Designing a minibinder against a Leptospira histidine triad domain protein

We begin with a 65-residue minibinder that lays one strand and one helix against its target, a histidine triad domain protein from Leptospira.

The target sequence: MLNCPICESIRNREAVVQESEFWLVRKAPAQKGLDGYLYLECKRHVESWFELTPEEWADFGKGMELGVSQIASEDVRPDKLYLAAIAEKVPHLHIHIVPRYESNEKGIPHLDKALGTGFLPSP

The starting binder: DDLEILRFIFSLLPVLNRRNYTLRITRDGDRAKATLKSPPMRVYVEIDKDRLIIIFELNMKYFRR

Folding the sequences together gives this model.
Amino acid sequence: MLNCPICESIRNREAVVQESEFWLVRKAPAQKGLDGYLYLECKRHVESWFELTPEEWADFGKGMELGVSQIASEDVRPDKLYLAAIAEKVPHLHIHIVPRYESNEKGIPHLDKALGTGFLPSP
Amino acid sequence: DDLEILRFIFSLLPVLNRRNYTLRITRDGDRAKATLKSPPMRVYVEIDKDRLIIIFELNMKYFRR
């Protein structure tokens, strides 16, 4: 909403590549240095998964599909695709879409490096 | 609490459009972890007092032409 950088980016339609009724797919900032890195964001300002309406939940699968399709259309395709949400630093629900290519470190460590948190759950 | 975690995880099943899945839930004090496996997807969930982490892992070979 007010003073939310993600809400501002959504209003300005920064780097949008795909869109569903309730979700927006945007390219991550270039300074992240990772090819294919995308954000999947709820258009409405919600701070947690538990605030989503049933309609937003029903549309989330479409949002995921759009992000996957964007990555799958690339000439060089990743082996794995991670979609992860951590709503601690910016209180607007957004999902990180992080491709893992063959040359990258395998598994969760790649996702952790991309997010820059230094902490993720291990199975 | 545990009920809210289960309710949240089950709310994902319609979004995932999955019929066959394996669900494992473990707890350590206030921390709960859940793993849902339904190829080509795995979902990892961790919940504690300060955060909810969800990771969807997709094997992209299922989306090849």
């Amino acid at each position: 909403m007010l003073n939310c950088p993600i809400c501002e980016s959504i209003r300005n339609r920064e780097a949008v590549v795909q869109e569903s009724e309730f979700w927006l797919v945007r390219k991550a900032p270039a300074q992240k240095g990772l090819d294919g890195y995308l954000y999947l964001e709820c258009k409405r300002h919600v701070e947690s998964w538990f605030e989503l309406t049933p309609e937003e939940w029903a549309d989330f699968g479409k949002g995921m599909e759009l992000g996957v399709s964007q990555i799958a259309s690339e000439d060089v395709r990743p082996d794995k695709l991670y979609l992860a949400a951590i709503a601690e630093k910016v209180p607007h629900l957004h999902i990180h879409i992080v491709p893992r290519y063959e040359s990258n470190e395998k598994g969760i460590p790649h996702l952790d490096k991309a997010l820059g948190t230094g902490f993720l759950p291990s199975p | 609490d545990d009920l809210e975690i289960l309710r949240f995880i089950f709310s994902l099943l319609p979004v995932l459009n999955r019929r066959n899945y394996t669900l494992r839930i473990t707890r350590d004090g206030d921390r709960a972890k859940a793993t849902l496996k339904s190829p080509p997807m795995r979902v990892y969930v961790e919940i504690d007092k300060d955060r909810l982490i969800i990771i969807f892992e997709l094997n992209m070979k299922y989306f090849r032409r």

Nothing here is measured; every structure and outcome is a computational prediction.

The binder's fourth strand pairs with a target strand, its I54, F56 and L58 making backbone hydrogen bonds to the target's A85, L83 and L81. In the following loop, binder M60 nestles among target V68, A72 and residues P78 to L81. The binder's first helix rests F8, L12 and V15 on an aromatic patch formed by target W49, F50, W57 and F60. Each round makes swaps in the current lead, meaning the best binder so far, and is judged against it.

In round one, scoring I54->L suggests essentially unchanged binding to the target. Leucine, an isomer of isoleucine, keeps this strand position's contact with target W49 and its backbone bond to A85. The starting design remains the current lead.

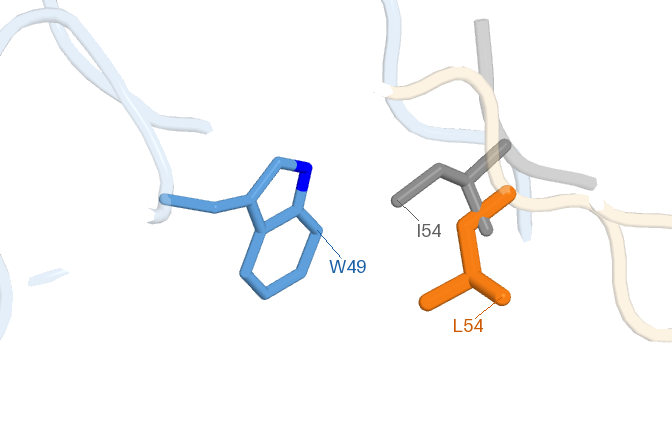
I54->L beside target W49, with the old side chain gray, the new one orange and the target blue. Dashes in these pictures mark polar contacts in a single prediction; the description keeps to bonds found in a majority of the models.

Think of round two, F8->W, F56->Y and L58->W, as a predicted downgrade to binding. All three enlarge side chains that already touch the target, so crowding is plausible. But the variant cannot be placed reliably, and no single swap can be blamed.

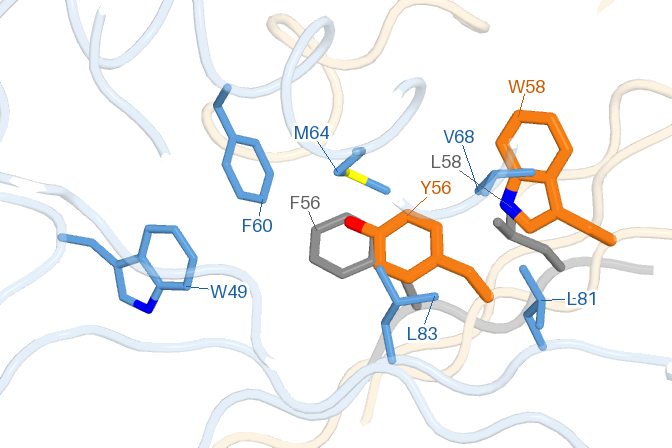
F56->Y and L58->W among target W49, F60, M64, V68, L81 and L83.

Here is the call for round three, D50->R: predicted binding is flat. The loop aspartate only grazes target E88, and arginine finds no lasting partner, which may be why reversing the charge matters so little. We leave it behind.

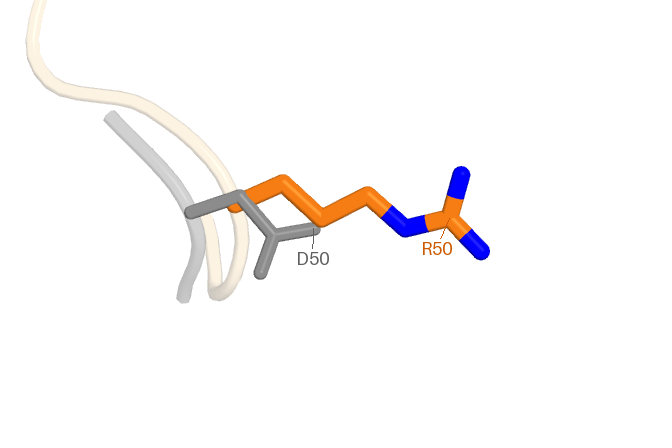
D50->R, with no target residue near enough to draw.

Scoring round four, L12->F, V15->S and K49->G, suggests binding stays about level. On the helix, phenylalanine keeps target W57 and adds P54, while serine gives up valine's contacts with target W57 and F60. Loop position 49 has no steady partner either way. Gains and losses may cancel, and the current lead stands.

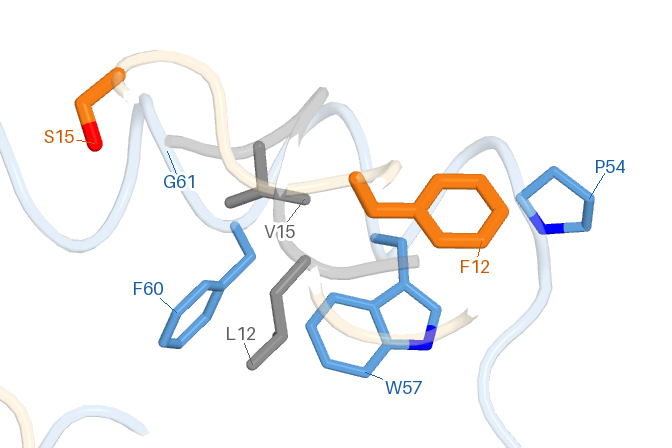
L12->F and V15->S with target P54, W57, F60 and G61.

Think of round five, F8->N, as an upgrade to modelled binding. Phenylalanine reached from the helix to target W49, F50 and W57. Asparagine touches only W57, while binder I5 picks up target F50. Perhaps removing the ring lets the helix settle more comfortably against an already bulky patch. We carry this swap forward.

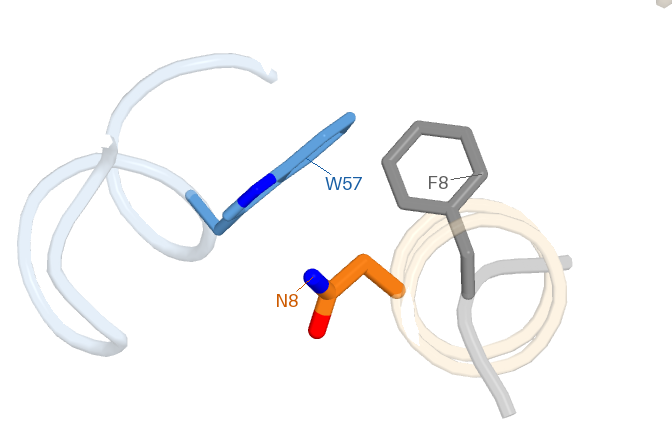
F8->N beside target W57, with the old binder laid onto the new pose.

The call for round six, I5->V, L12->A and L52->V, is that predicted binding is up. On the helix, position 5 trades target W49 for W57 while keeping F50, and position 12 moves from target W57 to F60. Strand position 52 still touches target W49 and F50 but loses its backbone bond to A87. Each side chain shrinks, possibly easing the fit against those rings, and all three join the current lead together.

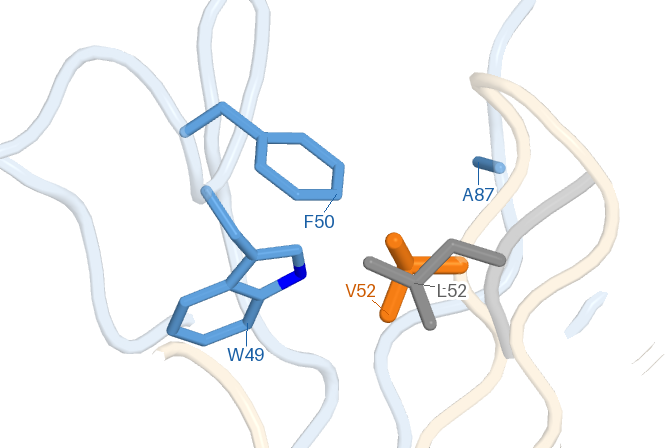
L52->V with target W49, F50 and A87.

Scoring round seven, N8->L, L58->D and F63->R, suggests far poorer binding. In the current lead, N8 touches target W57, L58 lies against target V68 and L81, and F63 makes a backbone hydrogen bond to target R77. No dependable arrangement emerges for the variant. Burying aspartate's charge among hydrophobic residues is a likely cost, though it is not tested alone.

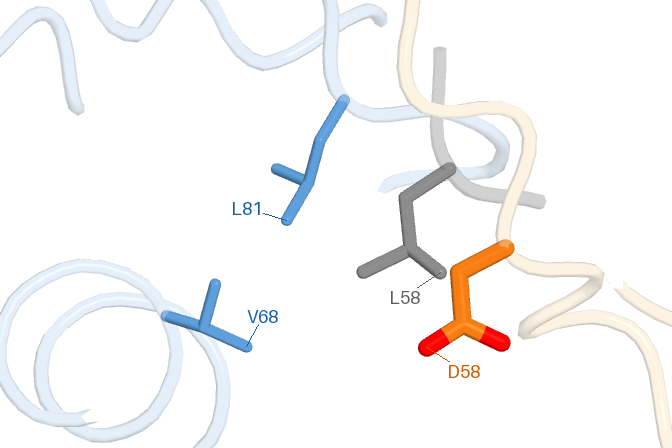
L58->D beside target V68 and L81.

Think of round eight, N8->S, K49->N and I55->L, as a large predicted downgrade. Serine lets go of target W57, and position 49 loses its faint touch on target F50. Strand position 55 shifts from target L111 to A84 and L120, while binder I53 loses target I86. The damage could come from helix, strand or both.

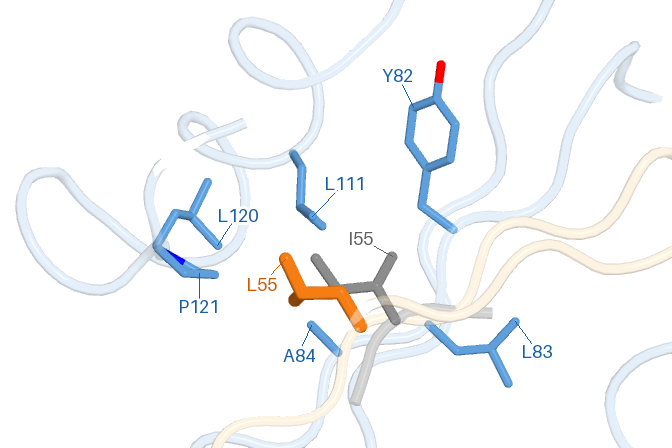
I55->L with target residues including A84, L111 and L120.

Here is the call for round nine, L58->H, M60->K and R64->Y: computed binding is sharply down. Binder L58 and M60 both leaned on target L81, whereas R64 merely brushed target R77. The new contacts are too uncertain to read, but polar or charged groups probably suit this largely hydrophobic site poorly.

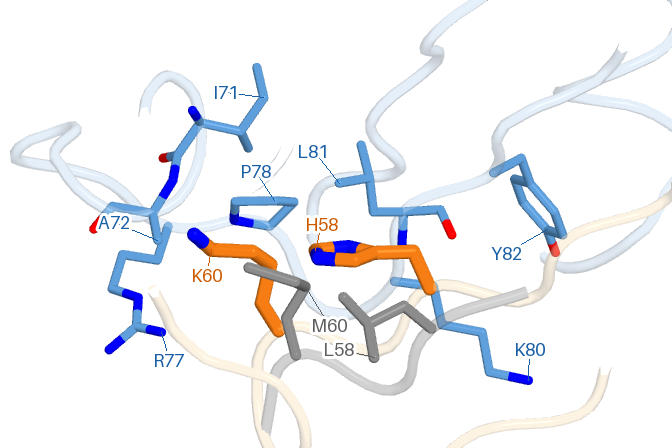
M60->K and L58->H near target A72, P78, K80 and L81, with the variant laid onto the earlier design's pose.

Scoring round ten, A12->Q, I53->Y and F56->Y, suggests poorer binding. Position 12 leaves target F60 to hydrogen bond with W57, Y53 adds target P121, and Y56 keeps phenylalanine's partners. Meanwhile binder V5, N8 and I9 all lose target W57, so the new hydrogen bond may come at the expense of helix packing.

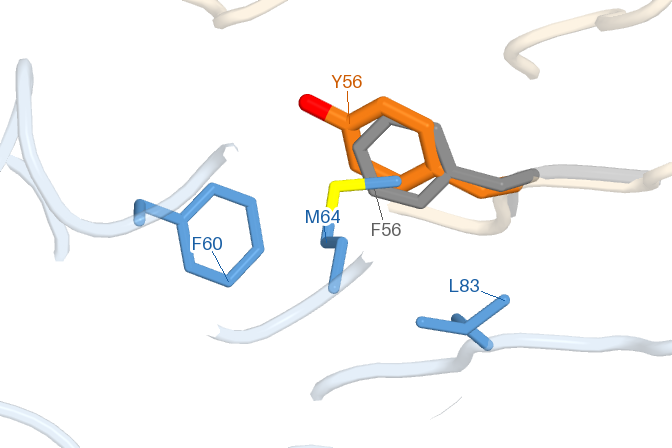
F56->Y among target F60, M64 and L83.

Think of round eleven, N8->V, A12->L and R51->L, as a downgrade to expected binding. Position 12 turns from target F60 to W57, and binder positions 5, 8 and 9 again lose that ring. On the strand, L51 gives up arginine's contact with target F119 and only skims I86. As in the previous round, a longer residue at 12 may displace the helix.

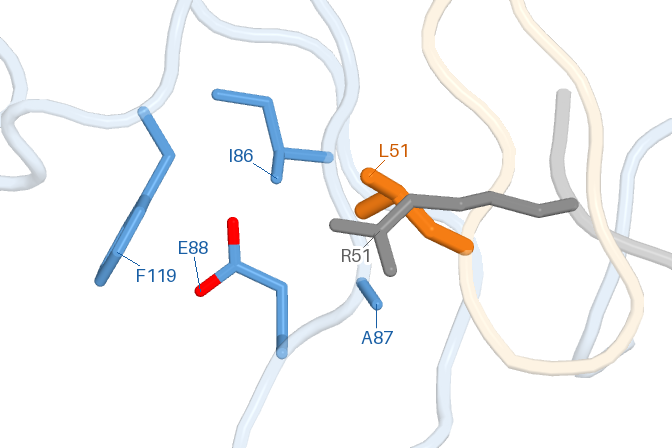
R51->L with target I86, A87, E88 and F119.

The call for round twelve, I54->L, is that predicted binding is up. Contact with target W49 and the backbone bond to A85 are unchanged, so the contacts do not explain the gain. This same swap was neutral in round one; with different residues around it, it enters the current lead.

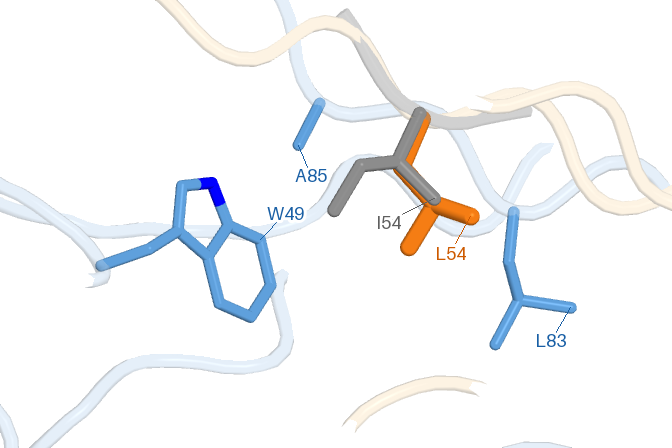
I54->L with target W49, L83 and A85.

In round thirteen, scoring V52->I suggests much poorer binding. The larger strand residue keeps target W49 and adds F50, and the binder's helix gains contacts with target G61 and M64. Nothing there accounts for the drop, a reminder that extra contacts need not mean a better design.

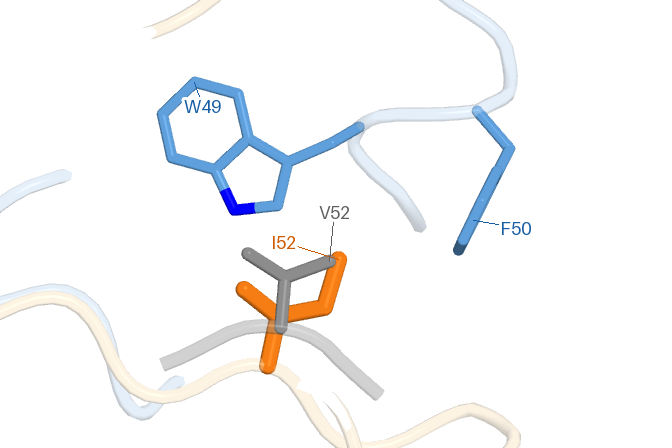
V52->I beside target W49 and F50.

Think of round fourteen, A12->N, V52->D and E57->L, as a steep downgrade in the prediction. Previously, A12 touched target F60, V52 touched target W49, and E57 formed a salt bridge with target K80. The variant has no trustworthy placement. A charge beside tryptophan, a lost ion pair and a larger polar residue on the helix could each contribute.

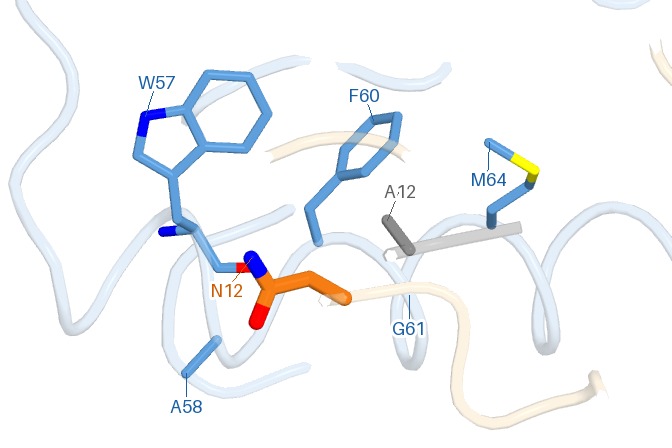
A12->N with target W57, A58, F60, G61 and M64.

Here is the call for round fifteen, D2->Q, D50->R and F56->I: modelled binding is up. Both aspartates hardly reached target F50, whereas the longer glutamine and arginine can lie against its ring. I56 loses target M64 but keeps its packing and backbone bond with L83. Next door, binder E57 gains a hydrogen bond to target Y82, and L58 reaches target V68. We keep all three swaps without knowing which matters most.

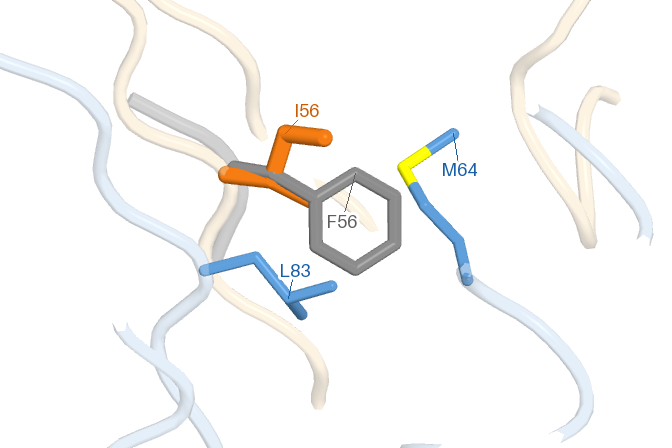
F56->I beside target M64 and L83.

In round sixteen, scoring R64->P suggests little change in binding. Either residue only brushes target R77 from the binder's tail, so there seems little to gain or lose. The current lead keeps arginine.

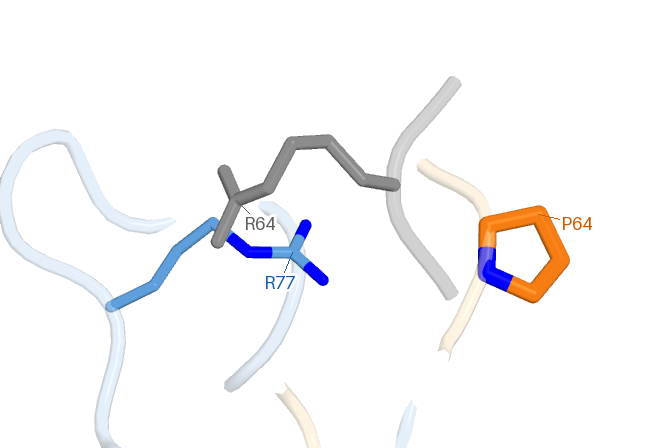
R64->P beside target R77.

Think of round seventeen, D30->N, as neutral for predicted binding. This loop position has no lasting contact with the target, charged or uncharged, and the swap is set aside.

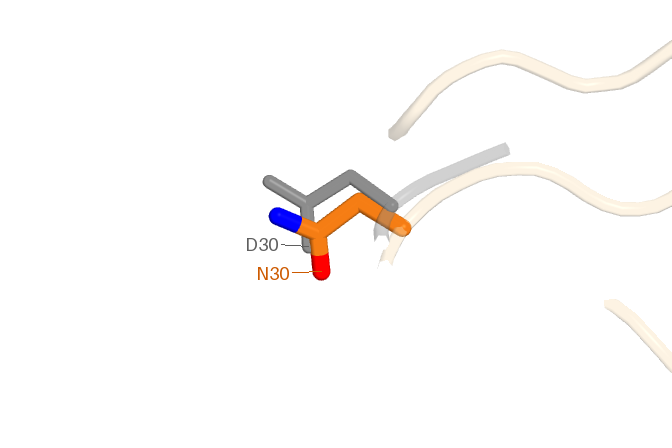
D30->N, with no target residue close enough to show.

The call for round eighteen, D1->S, L13->I and V52->I, is that predicted binding is up. Position 1 still grazes target F50, position 13 loses its slight touch on target M64, and position 52 stays on target W49. Along the helix, V15 gains target G61 and E65, and L16 gains target M64. Since V52->I alone fared so badly, its companions apparently change the setting, perhaps by reseating the helix. All three are kept.

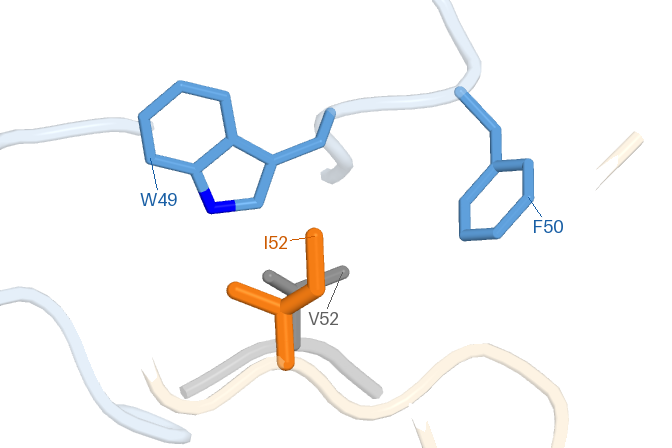
V52->I with target W49 and F50.

That design is the best overall, predicted to bind far better than the start. Its net changes are D1->S, D2->Q, I5->V, F8->N, L12->A, L13->I, D50->R, L52->I, I54->L and F56->I.

The final binder: SQLEVLRNIFSAIPVLNRRNYTLRITRDGDRAKATLKSPPMRVYVEIDKRRIILIIELNMKYFRR

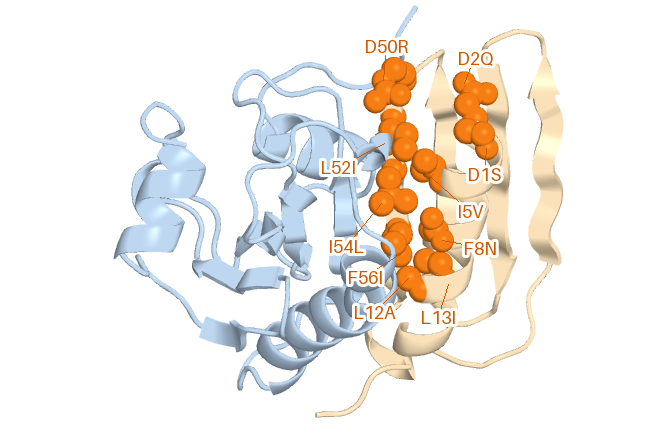
The whole final complex, target pale blue and binder pale orange, with side chains that differ from the start as orange spheres.

So what does this target want? The predictions favor a binder strand whose positions 54, 56 and 58 pair through the backbone with target A85, L83 and L81, carrying leucine, isoleucine and leucine respectively. They favor an aliphatic residue at 52 against target W49, its best size depending on the rest of the design. The leading designs also retain E57 by target K80 and Y82, isoleucines at 53 and 55, and M60 tucked against target A72 and P78 to L81.

On the helix, the predictions favor modest side chains facing the target's aromatic patch: V5, N8 and A12, with only N8 supported by a lone swap. Binder V15 and L16 extend the contact along the target's helix, and R50 rests on target F50. They disfavor variants with charged or polar residues at binder positions 52, 58 and 60, or larger rings at 56 and 58, though those warnings all come from combined swaps.